# Side-chain preferences of a nanobody against a Death-on-curing family protein

A helical histidine, approached by two nanobody loops at once, marked the modelled binding site on this Death-on-curing family protein from Campylobacterales. Nothing was measured at the bench: all structures were predicted, and each mutation's effect was judged from the computed interface.

Target sequence: MKYIELSEAIAIHEKIIEKTGGLSGYNETQIGYLASALEHIKNDDYYPTITDKITHLIFSCVKFHPFADGNKRTSIFLGMHFLDLDGKYNDKFAEVMEDIVVGVADDSITKDDLNQILQNFIDKNISNK

Starting nanobody: EVQLVESGGGLVQPGRSLTLSCAASGFPVSNYGMTWYRQAPGKQRELVAFIFGSSIFYADSVKGRFTISRDNAKNSIYLQMNSLRPEDTALYYCAAREFPPFSDYEGNIYWGQGTQVTVSS

Predicted complex (target, then binder):
Amino acid sequence: MKYIELSEAIAIHEKIIEKTGGLSGYNETQIGYLASALEHIKNDDYYPTITDKITHLIFSCVKFHPFADGNKRTSIFLGMHFLDLDGKYNDKFAEVMEDIVVGVADDSITKDDLNQILQNFIDKNISNK
Amino acid sequence: EVQLVESGGGLVQPGRSLTLSCAASGFPVSNYGMTWYRQAPGKQRELVAFIFGSSIFYADSVKGRFTISRDNAKNSIYLQMNSLRPEDTALYYCAAREFPPFSDYEGNIYWGQGTQVTVSS
Repeated sequence: MKYIELSEAIAIHEKIIEKTGGLSGYNETQIGYLASALEHIKNDDYYPTITDKITHLIFSCVKFHPFADGNKRTSIFLGMHFLDLDGKYNDKFAEVMEDIVVGVADDSITKDDLNQILQNFIDKNISNK
Repeated sequence: EVQLVESGGGLVQPGRSLTLSCAASGFPVSNYGMTWYRQAPGKQRELVAFIFGSSIFYADSVKGRFTISRDNAKNSIYLQMNSLRPEDTALYYCAAREFPPFSDYEGNIYWGQGTQVTVSS
């Protein structure tokens, strides 16, 4: 399985801010939580399935606010990029996840809820090719 | 019982190099996110460099000039500072933050006392 490096995640965020506007840069005290998530998901003992890995990555990016702005949108693109690296690309992911990450941010969607939502999405939307 | 001890600071001329060291005890550095911060008088503390696992991060102001490294056998991290400039003058701190794999809570953070770097003609 291929993984996202911290430098790639930062580059993704920079491209998002260029397209949408908002404050560029990162929260210096909390960028470590994104790095932590990217490292821990590599360990199958902690995060055995792609769903578990993506859940932790998205949740961490939304909740720990590693960037100055655009954390919700960045979390979606990180999840999408990770699916693409594993050969599970789906062009509906961003559309589906827009309201979901808002719910993560306002605590109406728990980490366990997010995990189940992502599992259902992945199960239903994996290519039949 | 956790301790972080910085060393290697000093007064240097612009364009010269220094290596800072941070020796840790009470925990293995390999299990913690290790950060160099700096704070100049009257300025906010800023992140300089970070290492956790295979992830390394540098502030834009030091990219290409500074290198963070870790030596697990000596339980230490280092900051190699090349091409020093007057704006690099600051008190440099080592910090360690625990990142538990399943915890969504803030981990513990431990601070060193700092080592002064002064870049001046």

Residues are numbered sequentially along each chain, not by an antibody scheme. In the starting model, the nanobody's CDR2 lay along the target helix bearing Gly32, Ser36, Glu39 and that histidine, His40. CDR3 met the same helix and extended to the target loop containing Tyr46 and Tyr47. This design served as the first lead.

## The aromatic residues beside target His40

The first mutant combined Phe52Tyr in CDR2 with Phe99Val in CDR3. Phe52 had rested against target Ser36, Glu39 and His40, while Phe99 had covered Gly32, Tyr33 and Ser36 and made a backbone hydrogen bond to His40. The pair came out behind in the prediction. No reliable binding pose emerged, and the cost could not be assigned to either mutation.

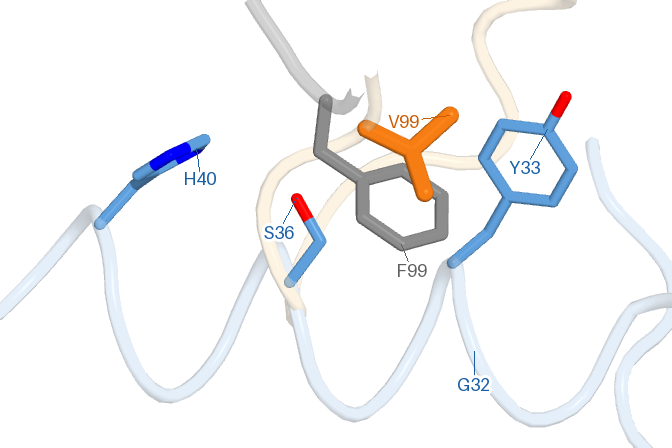
Phe99Val is overlaid on the earlier pose near target Gly32, Tyr33, Ser36 and His40, with the old side chain gray, the new one orange and target residues blue. These views use one predicted model apiece and draw its polar contacts as dashes; only those that persist from model to model count as bonds in the text.

Phe52Lys alone exchanged the ring against target Ser36, Glu39 and His40 for a flexible, positively charged chain. The modelled interaction weakened, and the nanobody could not be placed with confidence. Any attraction to Glu39 apparently failed to make up for the ring.

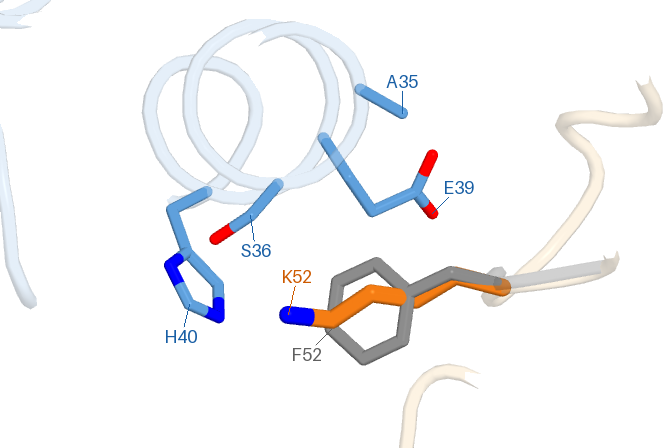
Phe52Lys is overlaid on the earlier pose beside target Ala35, Ser36, Glu39 and His40.

Phe52Ile offered the same patch a branched hydrocarbon. It was expected to reduce affinity and also left the pose uncertain, suggesting that the flat shape of phenylalanine mattered beyond its hydrophobicity.

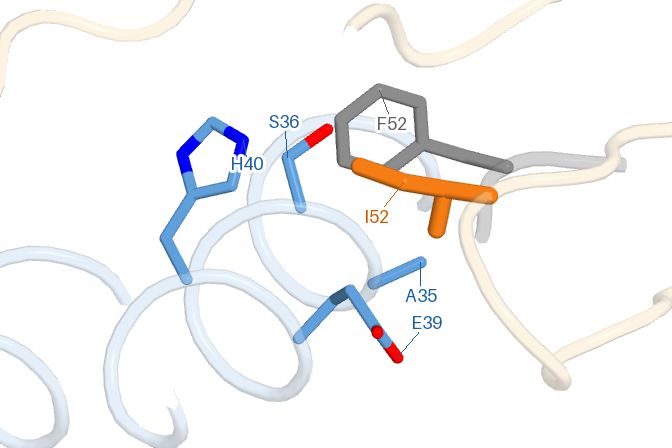
Phe52Ile is shown with target Ala35, Ser36, Glu39 and His40.

## CDR3 and the helix from Tyr33 to His40

Arg97Gln altered a CDR3 residue that had only grazed target Tyr33. This mutant came out far ahead in the prediction and became the current lead. Gln97 lay against Tyr33 and hydrogen-bonded to it, while further hydrogen bonds joined nanobody Tyr37 to the backbone of target Glu28 and nanobody Glu106 to target Gln30. The shorter, neutral amide may have let this whole edge settle more closely.

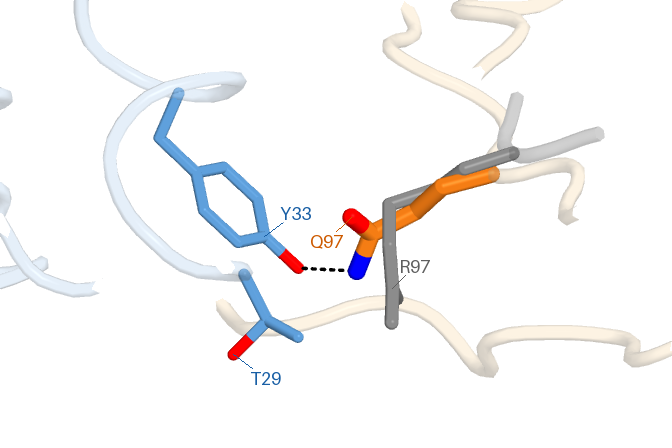
Arg97Gln is shown with target Thr29 and Tyr33.

Glu106Pro replaced the glutamate that bonded to target Gln30 and touched Tyr33 and Phe64. Predicted affinity fell. Proline kept both aromatic contacts and nanobody Arg45 gained a hydrogen bond to target Thr29, but the Gln30 bond disappeared, as did those from nanobody Gln97 and Gly107 to Tyr33. Proline's rigid backbone may have distorted the loop.

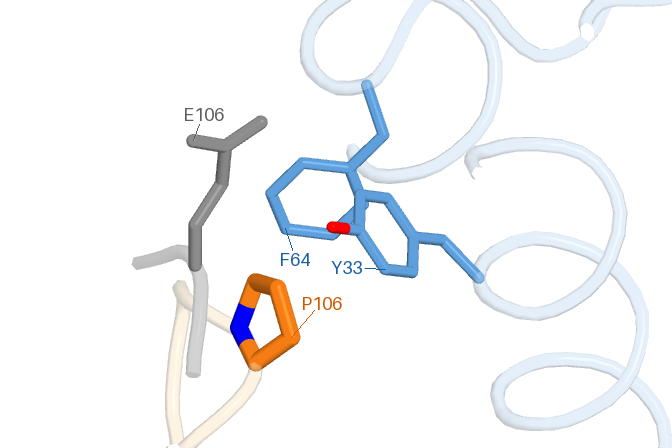
Glu106Pro appears beside target Tyr33 and Phe64, with the old binder overlaid on the new pose.

Phe52Ser was paired with Pro100Leu, changing the ring against target Ser36, Glu39 and His40 and a CDR3 proline that skimmed His40. The modelled interaction became much weaker, with no dependable pose. Loss of the ring would fit the earlier results at position 52, although Leu100 may also have contributed.

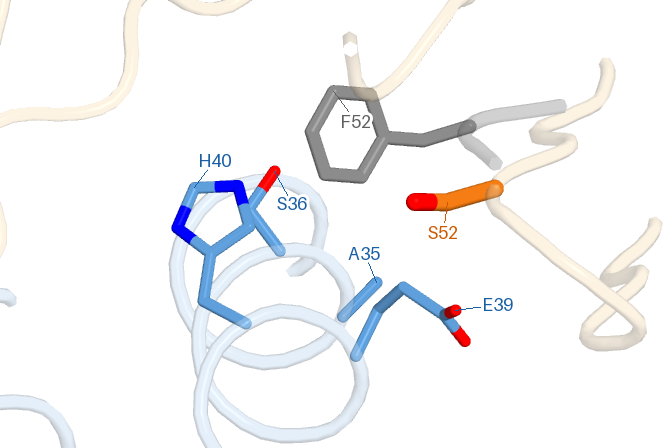
Phe52Ser is shown with target Ala35, Ser36, Glu39 and His40.

Gln97Ile put a nonpolar side chain in place of the amide bonded to target Tyr33. The prediction placed it behind the current lead. Ile97 found no consistent partner, and hydrogen bonds from other nanobody residues to target Glu28, Gln30 and Glu39 were lost. Removing arginine's charge therefore seemed not to be all that glutamine offered.

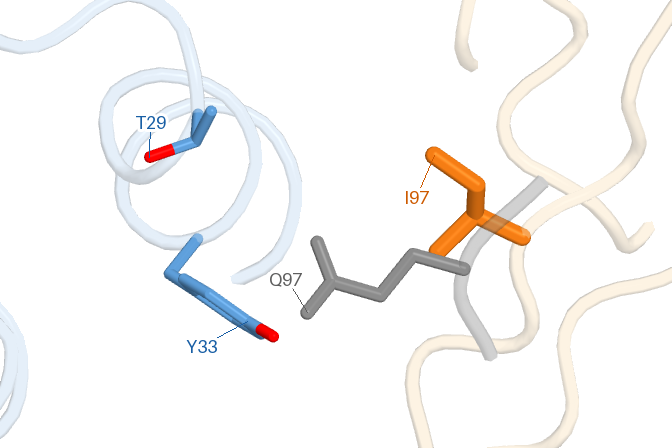
Gln97Ile is shown with target Thr29 and Tyr33.

## CDR2 along the helix face

Ser55Asn lengthened a CDR2 residue that, in the current lead, hydrogen-bonded to target Glu39. Expected affinity was essentially unchanged, and serine was retained. Asparagine preserved that bond and added one to the backbone of target Leu6, perhaps gaining little because such bonds compete with water.

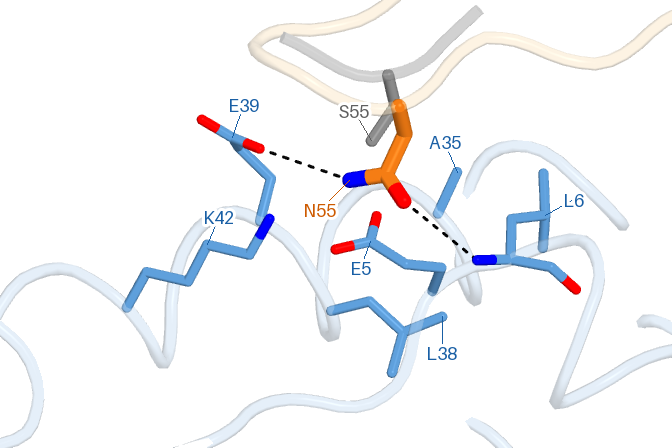
Ser55Asn is shown among target residues including Glu5, Leu6, Glu39 and Lys42.

Phe50Ser and Gly53His were introduced together. Phe50 had covered target Gly32 and Ala35, and Gly53 had made only glancing contact with Glu39. The mutant fell far behind in the prediction and had no trustworthy pose. Uncovering the small helix residues or crowding the CDR2 turn could each have been responsible.

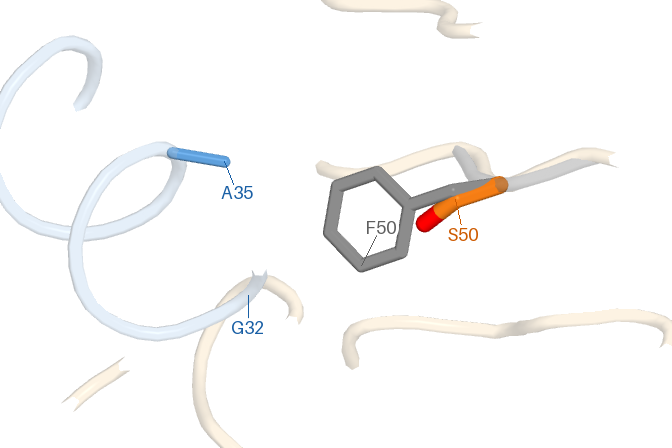
Phe50Ser is overlaid on the earlier pose beside target Gly32 and Ala35.

## The flanking surfaces and the loop turns

Ser103Leu and Ile109Leu changed two CDR3 residues, the first scarcely reaching target Phe64 and the second resting on Thr29. Together they were expected to enhance affinity, and both joined Gln97 in the current lead. Leu103 nestled against target His56, Phe59 and Phe64, whereas Leu109 had no stable contact and Gln97 lost its hold on Tyr33. Filling the aromatic patch was the likelier benefit, though neither mutation was tested alone.

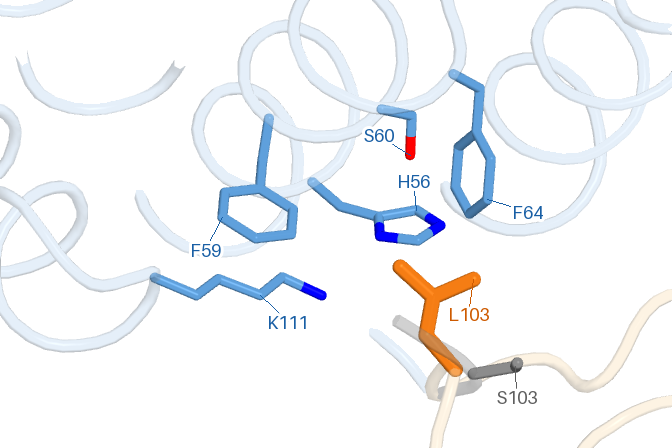
Ser103Leu is shown with target His56, Phe59, Ser60, Phe64 and Lys111.

Phe99Val was next combined with Phe102Trp, shrinking the side chain over target Gly32, Tyr33 and Ser36 and enlarging the one against Tyr46 and Tyr47. Predicted affinity dropped sharply, and the binding geometry was unresolved. Both mutants containing Val99 had thus lost ground, but each carried a second mutation that could have been the cause.

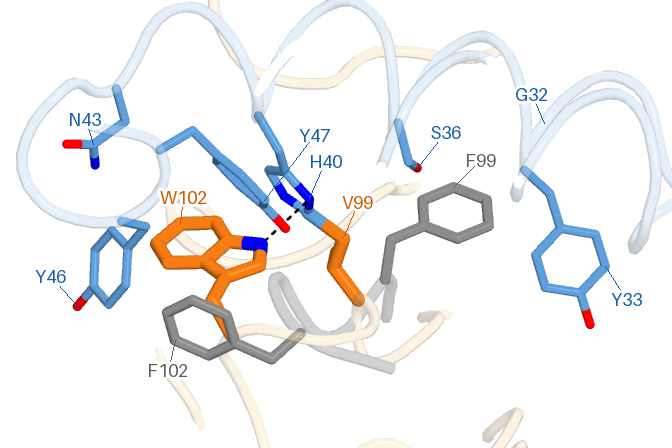
Phe99Val and Phe102Trp are shown with target residues including Tyr33, Ser36, His40, Tyr46 and Tyr47.

Gly53Leu added a side chain where CDR2 passed lightly over target Glu39. It came out far behind in the prediction. Leu53 and nanobody Ser55 both leaned on Glu39, but the backbone hydrogen bond from nanobody Ser54 to that residue was lost. The turn may depend on glycine's small size or conformational freedom, consistent with the His53 double mutant.

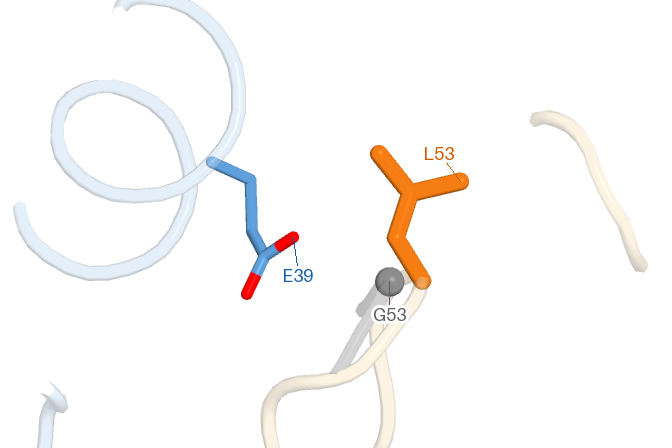
Gly53Leu is shown beside target Glu39.

Leu103Arg introduced a charge at the position contacting target His56, Phe59 and Phe64. The modelled interaction grew weaker. Arginine left the patch and merely brushed target Asp112, while nanobody Phe102 lost contact with target Tyr47. As with serine, a polar side chain seemed less suited than leucine to this aromatic surface.

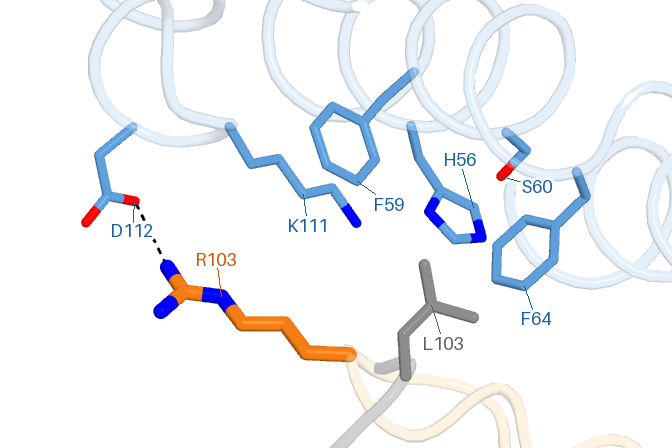
Leu103Arg is shown with target residues including His56, Phe59, Phe64 and Asp112.

Phe57Leu trimmed a CDR2 side chain that lay against target Leu6, Ile10 and Tyr26. The mutant came out ahead in the prediction and was carried forward. Leucine retained Tyr26 and exchanged the other two partners for Ile31. It may have fitted closer to the helix, although the contacts alone did not explain the gain.

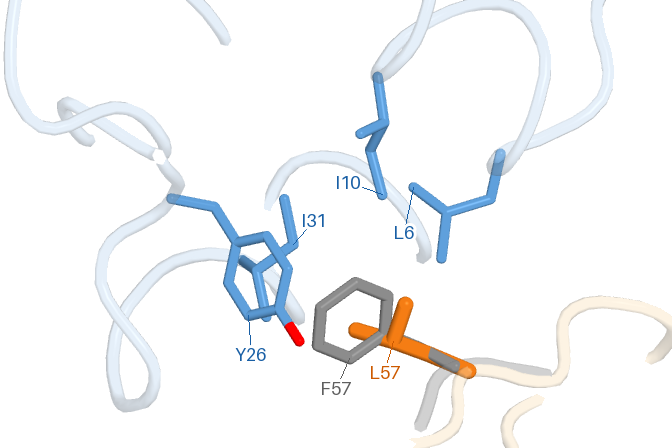
Phe57Leu is shown with target Leu6, Ile10, Tyr26 and Ile31.

Pro101Gly removed a CDR3 ring that sat against target His40 and Tyr46, in a residue that also made a backbone hydrogen bond to Tyr47. It was expected to reduce affinity greatly. Glycine made only a backbone hydrogen bond to His40, and nanobody Leu103 lost its aromatic patch, despite renewed CDR3 contacts with target Tyr33. Proline probably held the loop in a shape that positioned Leu103.

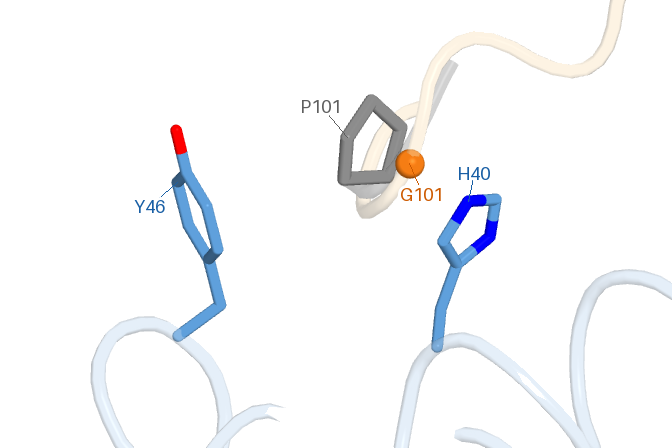
Pro101Gly is shown with target His40 and Tyr46.

## The interface as a whole

The best design carried Phe57Leu, Arg97Gln, Ser103Leu and Ile109Leu. Its interface was modelled with confidence, and it stood far ahead of the start in the prediction.

Final nanobody: EVQLVESGGGLVQPGRSLTLSCAASGFPVSNYGMTWYRQAPGKQRELVAFIFGSSILYADSVKGRFTISRDNAKNSIYLQMNSLRPEDTALYYCAAQEFPPFLDYEGNLYWGQGTQVTVSS

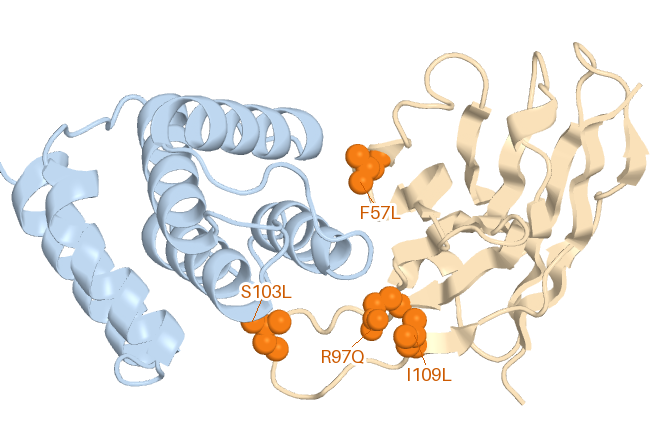
The final complex is shown with the target pale blue, the nanobody pale orange and the side chains that differ from the start as orange spheres.

The predictions favored a binder that covered the target helix from Gly32 to His40 with phenylalanines at positions 50, 52 and 99, although only position 52 was tested in isolation. Nanobody Pro101 and Phe102 met the target's tyrosine loop, while leucines suited the flanks, at 57 against Tyr26 and Ile31 and at 103 against His56, Phe59 and Phe64. Hydrogen bonds ran from nanobody Ser54 to target Glu39 and Lys42, and from framework Leu47 to target Glu28. A neutral amide was preferred at 97, even though its direct contacts did not persist in the final model, and position 55 accepted serine or asparagine.

The predictions argued against replacing the ring at 52, adding bulk at Gly53, placing arginine at 97 or 103, and either loosening CDR3 with glycine at 101 or constraining it with proline at 106.